# Redesigning a nanobody against a Streptomyces peptidoglycan binding-like domain

The nanobody covered a patch of helices and loops where methionine, phenylalanine and isoleucine side chains lay among positively charged arginines. This surface belonged to the target, a peptidoglycan binding-like domain-containing protein from Streptomyces. All structures and binding outcomes here were computed, and none was measured in an experiment.

Target sequence: MTSPASKAPEADRTADEGAETLDETPRPEPAPVLSKGMSGAEVLEMQRRLNQIGRSLKVEEDGQYNGNEVRAISRYQNMFGVEGDPQGVYGPATRSSLESRTQV

Starting nanobody: QVQLQESGGGLVQPGGSLRLSCAASGLTFSKTVMGWFRQAPGKEREFVAMISVSGGFADYADSVKGRFTISRDNGKNTVYLQMDSLKPEDTAVYYCAADPLFAGGTLGSGHIGSWGQGTQVTVSS

Co-folded model of the target and the binder:
Amino acid sequence: MTSPASKAPEADRTADEGAETLDETPRPEPAPVLSKGMSGAEVLEMQRRLNQIGRSLKVEEDGQYNGNEVRAISRYQNMFGVEGDPQGVYGPATRSSLESRTQV
Amino acid sequence: QVQLQESGGGLVQPGGSLRLSCAASGLTFSKTVMGWFRQAPGKEREFVAMISVSGGFADYADSVKGRFTISRDNGKNTVYLQMDSLKPEDTAVYYCAADPLFAGGTLGSGHIGSWGQGTQVTVSS
Repeated sequence: MTSPASKAPEADRTADEGAETLDETPRPEPAPVLSKGMSGAEVLEMQRRLNQIGRSLKVEEDGQYNGNEVRAISRYQNMFGVEGDPQGVYGPATRSSLESRTQV
Repeated sequence: QVQLQESGGGLVQPGGSLRLSCAASGLTFSKTVMGWFRQAPGKEREFVAMISVSGGFADYADSVKGRFTISRDNGKNTVYLQMDSLKPEDTAVYYCAADPLFAGGTLGSGHIGSWGQGTQVTVSS
């Protein structure tokens, strides 16, 4: 009964010293949902990723989410069968899909 | 592992038609973007067409728009290329590709998941 199936993680005992907490990265913030009317660095990154796919998904890299981005994101979602985000909205499912195929 | 088998190539006169097929296995076909590329002797492999996972949206190279039609049958794990109004410049080996998009913005280059062996299309000149 004193031999539980759980193994005592050897590494977490040294974490008690606080030294391993020094290496702890901040909890990641949820990535923002991007949609028409928004602007900024996250929109610019989305545009650059769309342009890596290219063809009918190309947009201007101006950091502005307007009708062109709505159209391009909607086409991306239809092309790859992305579910879980509104049409033309760069939500978590669309971001995950696009980021899996592209690099910054 | 992914296997792609092209068929339907051959010799045809200018103005003629051919239909290419590509049978796919080793992938979840209904969730995979499919495409066609071609390579003429002495030229780089170039994009021809690609089709959405549902088959409801297709994109084409400008040189084939209006003459070629890509389609898919997810029940048969098969993608097709109907080629009409063929021209001598369409002469090439045609390749099927699974998930042809990749980082860097170039279709069909080094990050393509899989290619078939190709099927020869020759339009007599």

Residues are numbered sequentially along each chain, not by an antibody scheme. At the start, binder Val33, Met50, Ser52, Val53 and Phe57 gathered around target Met79 and Phe80. Binder Asp59 and Asp99 formed salt bridges with target Arg55 and Arg101, respectively. Each trial altered the best design so far, called the baseline, and was compared with it.

Trial 1. Changing binder Asp59 to Asn was predicted to diminish binding sharply. This CDR2 aspartate had paired with target Arg55 and hydrogen-bonded to the backbone of target Ser56, whereas the variant could not be placed with confidence. Asparagine is similar in shape but neutral, which suggested that the negative charge mattered.

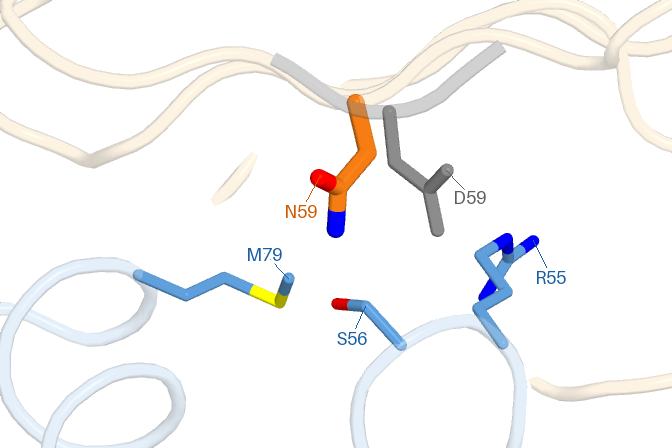
Binder Asp59 to Asn, with the old side chain in gray, the new one in orange, and target Arg55, Ser56 and Met79 in blue. These views use one predicted model apiece and draw its polar contacts as dashes; the description keeps to bonds found in a majority of the models.

Trial 2. Leu107 to Gly, in the binder's CDR3, left predicted binding about the same, and the change was not kept. The leucine's contact with target Arg55 disappeared, and the nanobody shifted, breaking that arginine's bonds to binder Asp59 and Tyr60. Binder Phe102 came to rest against the arginine, perhaps compensating.

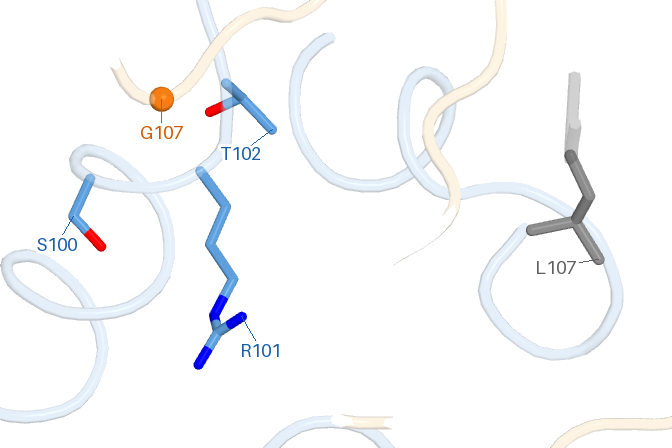
Binder Leu107 to Gly, with the old binder laid onto the new pose and target Ser100, Arg101 and Thr102 drawn.

Trial 3. Binder Asp59 to Gly was computed to be highly unfavorable. With no side chain left to reach target Arg55 or Ser56, no reliable pose emerged. Both replacements at this position had removed the carboxylate, strengthening the inference that this arginine-rich surface favored an acid there.

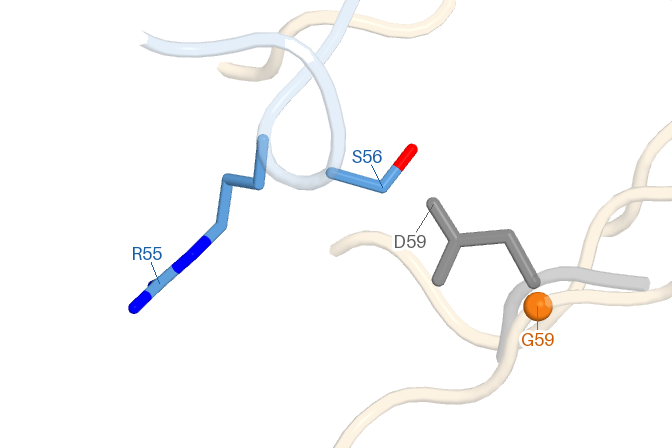
Binder Asp59 to Gly, shown with target Arg55 and Ser56.

Trial 4. The CDR2 change Met50 to Tyr was predicted to diminish binding. The binder's methionine had lain against target Met79, while the tyrosine variant's placement was uncertain. A rigid aromatic ring may have fitted poorly where a flexible chain could adapt.

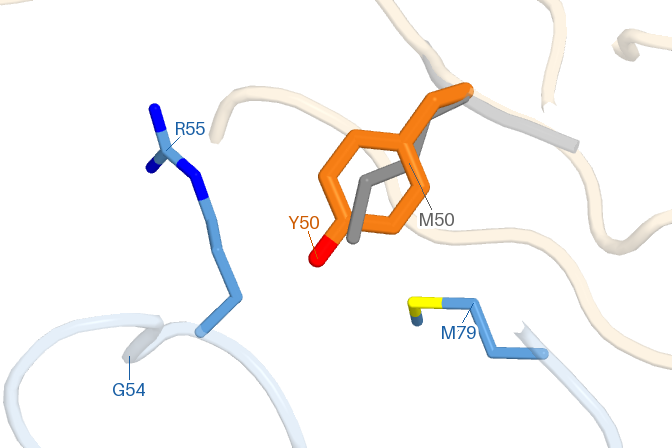
Binder Met50 to Tyr, shown with target Gly54, Arg55 and Met79.

Trial 5. In the binder's CDR1, Val33 to Met was computed to be strongly unfavorable. Valine had nestled against target Met79 and Phe80, and no convincing arrangement was found with methionine. Since both are hydrophobic, the likelier problem was extra length in a confined space.

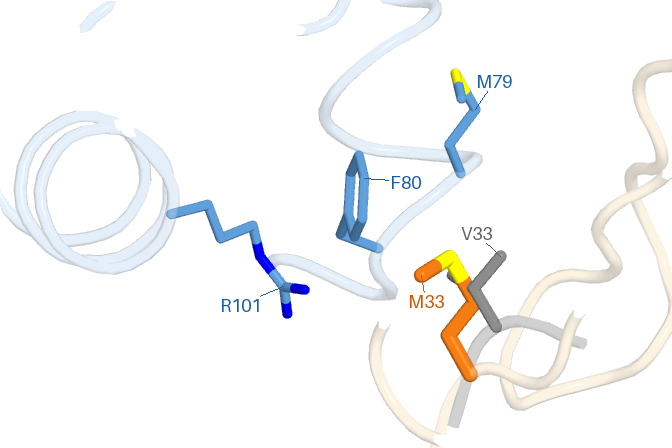
Binder Val33 to Met, shown with target Met79, Phe80 and Arg101.

Trial 6. Changing Phe57 to Pro in CDR2 was predicted to boost binding, and the variant became the baseline. The phenylalanine had packed against target Met79, whereas proline only grazed target Arg75, Asn78 and Met79. However, the backbone of binder Ala58 gained a hydrogen bond to target Arg75, and binder Asp59 switched its salt bridge from target Arg55 to Arg75. Proline restricts the backbone and may have helped by positioning these neighbors.

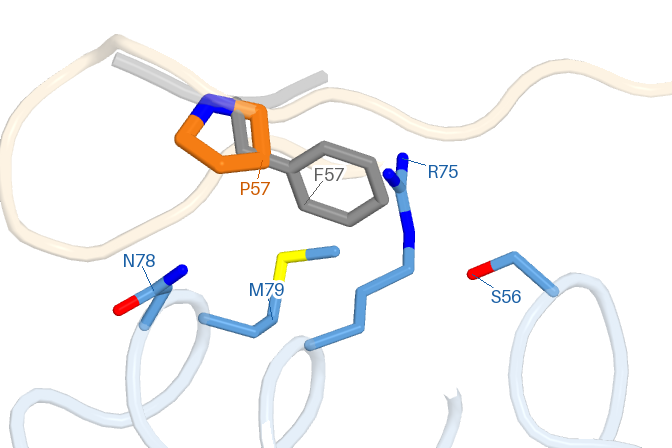
Binder Phe57 to Pro, shown with target Ser56, Arg75, Asn78 and Met79.

Trial 7. Binder Val33 to Ala was computed to be unfavorable. Alanine still touched target Phe80, and binder Met50 and Val53 gained contacts with target Phe80 and Gly81, respectively, but binder Asp59 lost its bridge to target Arg75. With both a longer and a shorter replacement disfavored, valine's size appeared to suit the site.

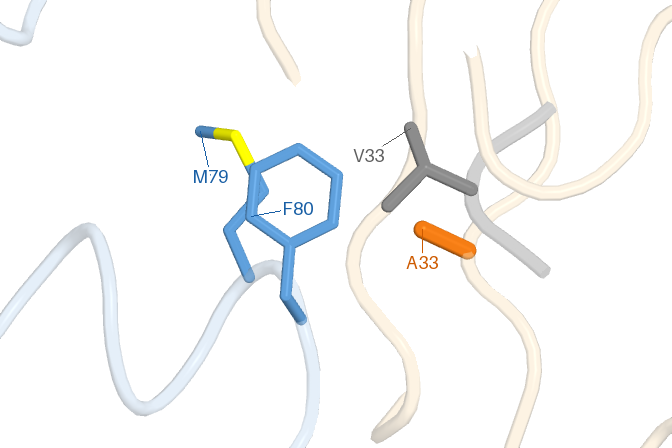
Binder Val33 to Ala, shown with target Met79 and Phe80.

Trial 8. Ser52 to Asn, in CDR2, was predicted to diminish binding greatly. The binder's small serine had sat against target Met79, and the variant yielded no trustworthy pose. A larger polar amide was probably hard to accommodate beside that nonpolar side chain.

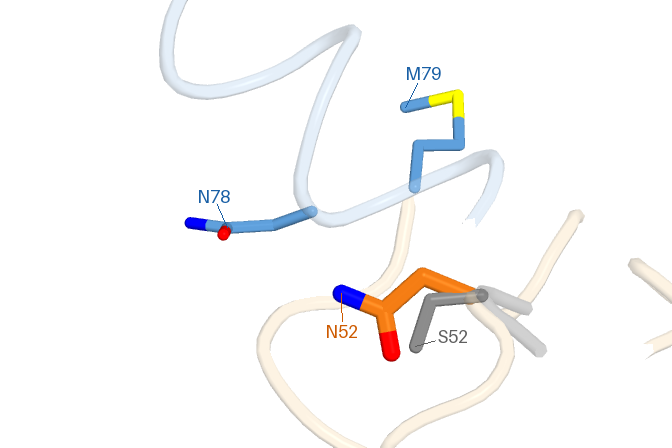
Binder Ser52 to Asn, shown with target Asn78 and Met79.

Trial 9. Together, the CDR3 changes Leu101 to Gly and Phe102 to Lys were computed to be favorable, and both were carried forward. In the baseline, the leucine had no longer held a steady contact, and the phenylalanine had only brushed target Gln52 and Ile53. Afterward the pose shifted, with the glycine lightly touching target Ser100 and Arg101 and the lysine forming a backbone-to-backbone hydrogen bond with that serine. A repositioned loop may explain the gain, though neither change was tested alone.

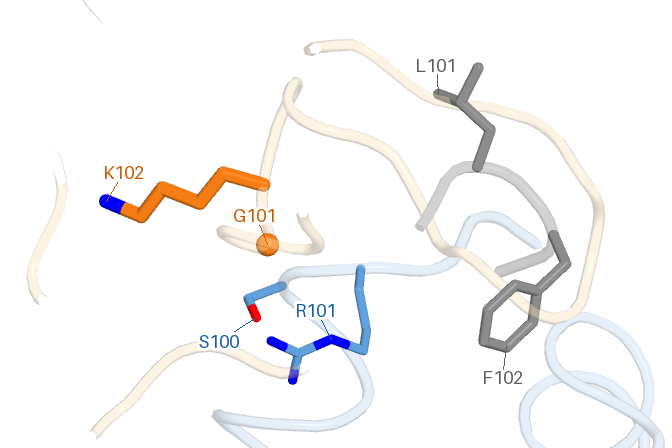
Binder Leu101 to Gly and Phe102 to Lys, with the old binder laid onto the new pose and target Ser100 and Arg101 drawn.

Trial 10. Binder His111 to Ile was predicted to diminish binding. Neither residue at this CDR3 position engaged the target consistently. Elsewhere, binder Pro57, Thr106 and Gly108 gained contacts with target Asn78, Ile53 and Arg55, respectively, so the contacts did not explain the decline.

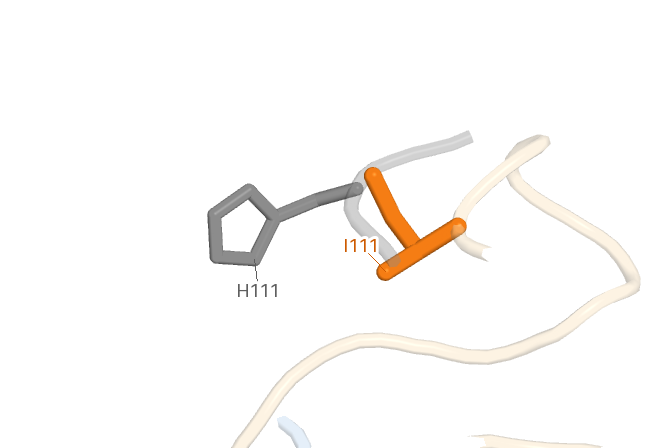
Binder His111 to Ile, with no target residue close enough to be drawn.

Trial 11. Changing Asp99 to Phe in CDR3 was computed to be very unfavorable. The binder's aspartate had rested against target Arg101 and formed a salt bridge with it, while phenylalanine scarcely touched it. Losing the charge pair was the most plausible cause.

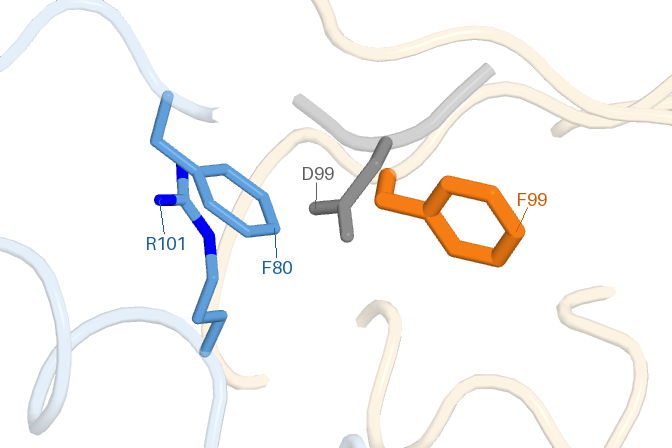
Binder Asp99 to Phe, shown with target Phe80 and Arg101.

Trial 12. With binder Gly108 to Met, binding was predicted to diminish. The glycine had only skimmed target Gln52 and Ile53, whereas methionine pressed against target Ile53 and Arg55. The added packing did not translate into a gain, possibly because CDR3 relied on glycine's backbone freedom.

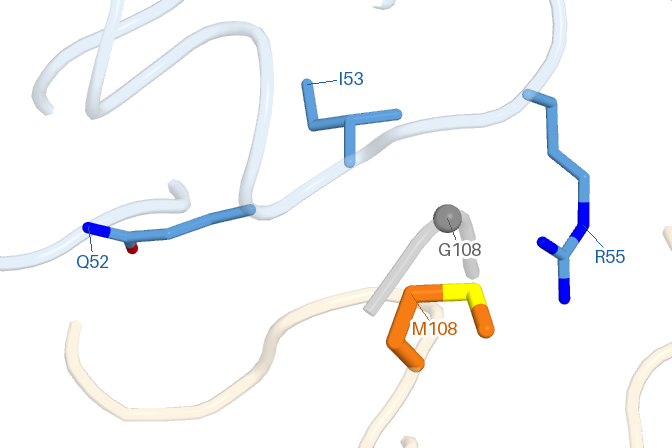
Binder Gly108 to Met, with the old binder laid onto the new pose and target Gln52, Ile53 and Arg55 drawn.

Trial 13. The CDR2 pair Ile51 to Asp and Ala58 to Asn was computed to be markedly unfavorable. Binder position 51 remained in marginal contact with target Met79, while position 58 lost its backbone hydrogen bond to target Arg75. Binder Ser54 gained packing and a backbone bond with target Asn78. The lost bond, or a charge at a normally inward-facing position, could have been responsible, but the two changes were not separated.

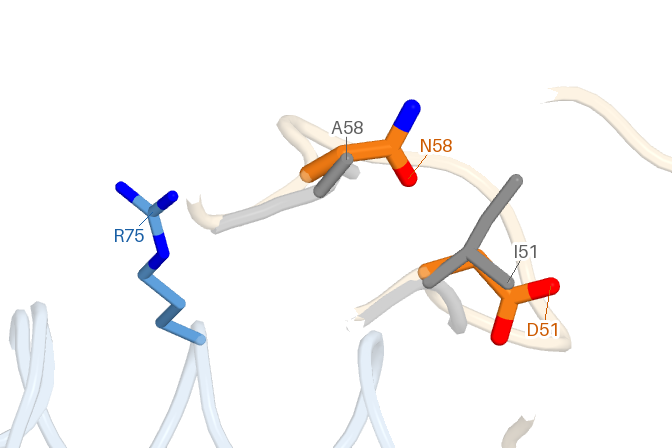
Binder Ile51 to Asp and Ala58 to Asn, shown with target Arg75.

Trial 14. Gly105 to Tyr, in CDR3, was predicted to boost binding and joined the baseline. Like the glycine, the tyrosine made only glancing contact with target Arg101. The benefit seemed indirect: binder Thr106 gained a hydrogen bond to the backbone of target Gln52 and packing against target Ile53, while binder Asp59 settled against target Ser56.

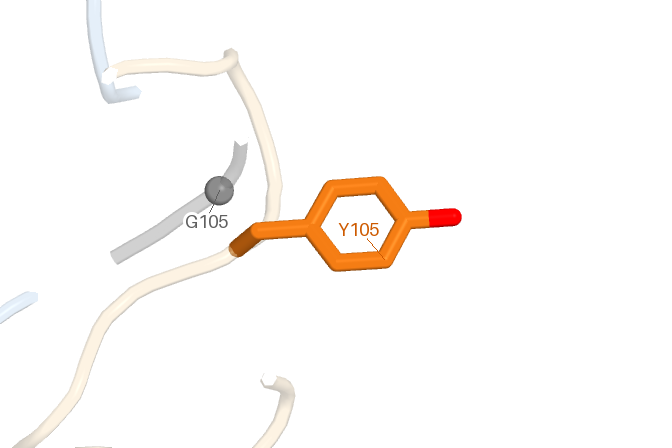
Binder Gly105 to Tyr, with no target residue near enough to be drawn.

Trial 15. Combining Ala103 to Arg with Ile112 to Phe in CDR3 was computed to be unfavorable. Binder position 103 lost its backbone hydrogen bond with target Ser100, and position 112 still lacked a stable contact. Binder Phe47 and Met50 left target Arg55, and binder Thr106 lost its bond to target Gln52. New contacts, including a backbone bond from binder Gly101 to target Ser100, apparently did not compensate, and neither change could be singled out.

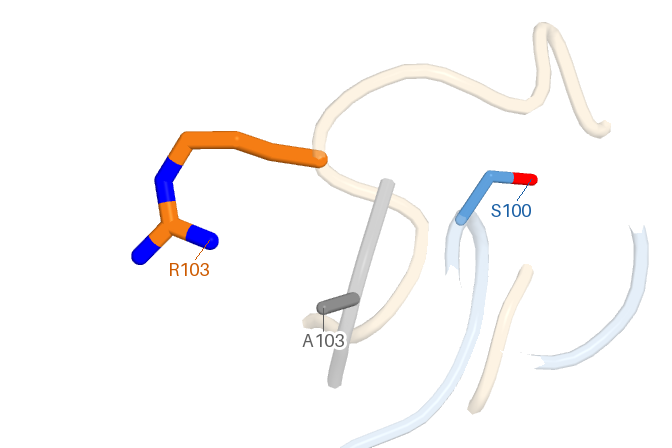
Binder Ala103 to Arg, with the old binder laid onto the new pose and target Ser100 drawn.

Trial 16. Binder Gly101 to Arg together with Gly104 to Ser was predicted to diminish binding severely. The two CDR3 glycines had lightly touched the target stretch from Ser100 to Gln103, and the variant could not be positioned reliably. Added bulk, reduced flexibility or repulsion from target Arg101 could each have contributed.

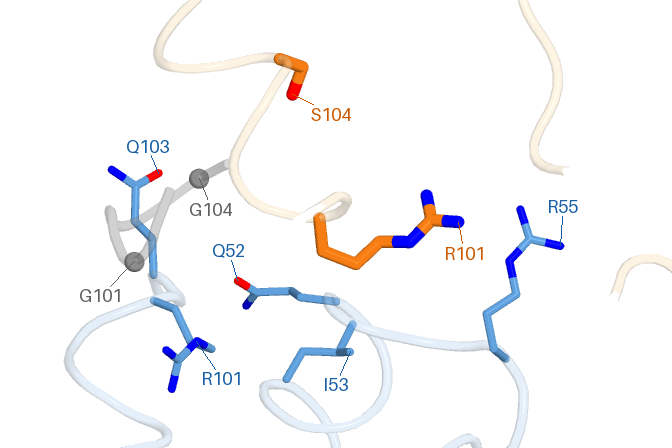
Binder Gly101 to Arg and Gly104 to Ser, with the variant laid onto the earlier pose and target Gln52, Ile53, Arg55, Arg101 and Gln103 drawn.

The best design was the baseline from trial 14, carrying Phe57 to Pro, Leu101 to Gly, Phe102 to Lys and Gly105 to Tyr. It was predicted to bind far better than the starting nanobody, and its interface was modelled with confidence.

Final nanobody: QVQLQESGGGLVQPGGSLRLSCAASGLTFSKTVMGWFRQAPGKEREFVAMISVSGGPADYADSVKGRFTISRDNGKNTVYLQMDSLKPEDTAVYYCAADPGKAGYTLGSGHIGSWGQGTQVTVSS

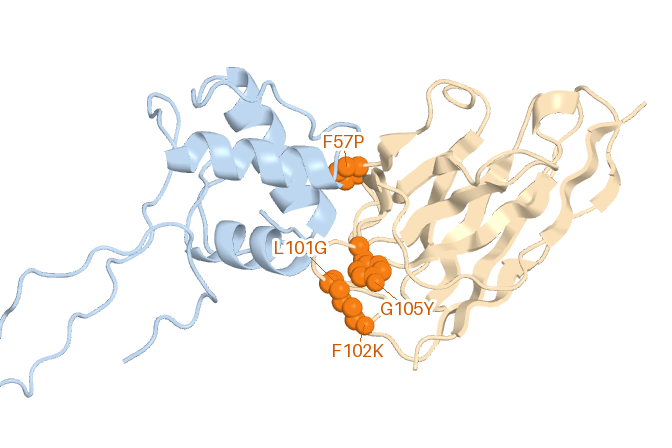
The final complex, with the target in pale blue, the binder in pale orange and the side chains that differ from the start as orange spheres.

Overall, the predictions favored a close fit around target Met79 and Phe80, using a compact valine at binder position 33, a small serine at 52 and a backbone hydrogen bond from Val53. They favored acids at binder positions 59 and 99, paired with target Arg75 and Arg101, while binder Phe47 and the flexible Met50 lay against target Arg55. Hydrogen bonds involving the backbone completed the interface, linking binder Ala58, Ala103, Thr106 and Gly108 to target Arg75, Ser100, Gln52 and Arg55, respectively. The retained changes appeared to help mainly by arranging the loops for such bonds. On the binder, the predictions argued against removing either acid, enlarging residues 33, 50, 52 or 108, shrinking Val33, or replacing Gly101 and Gly104 together.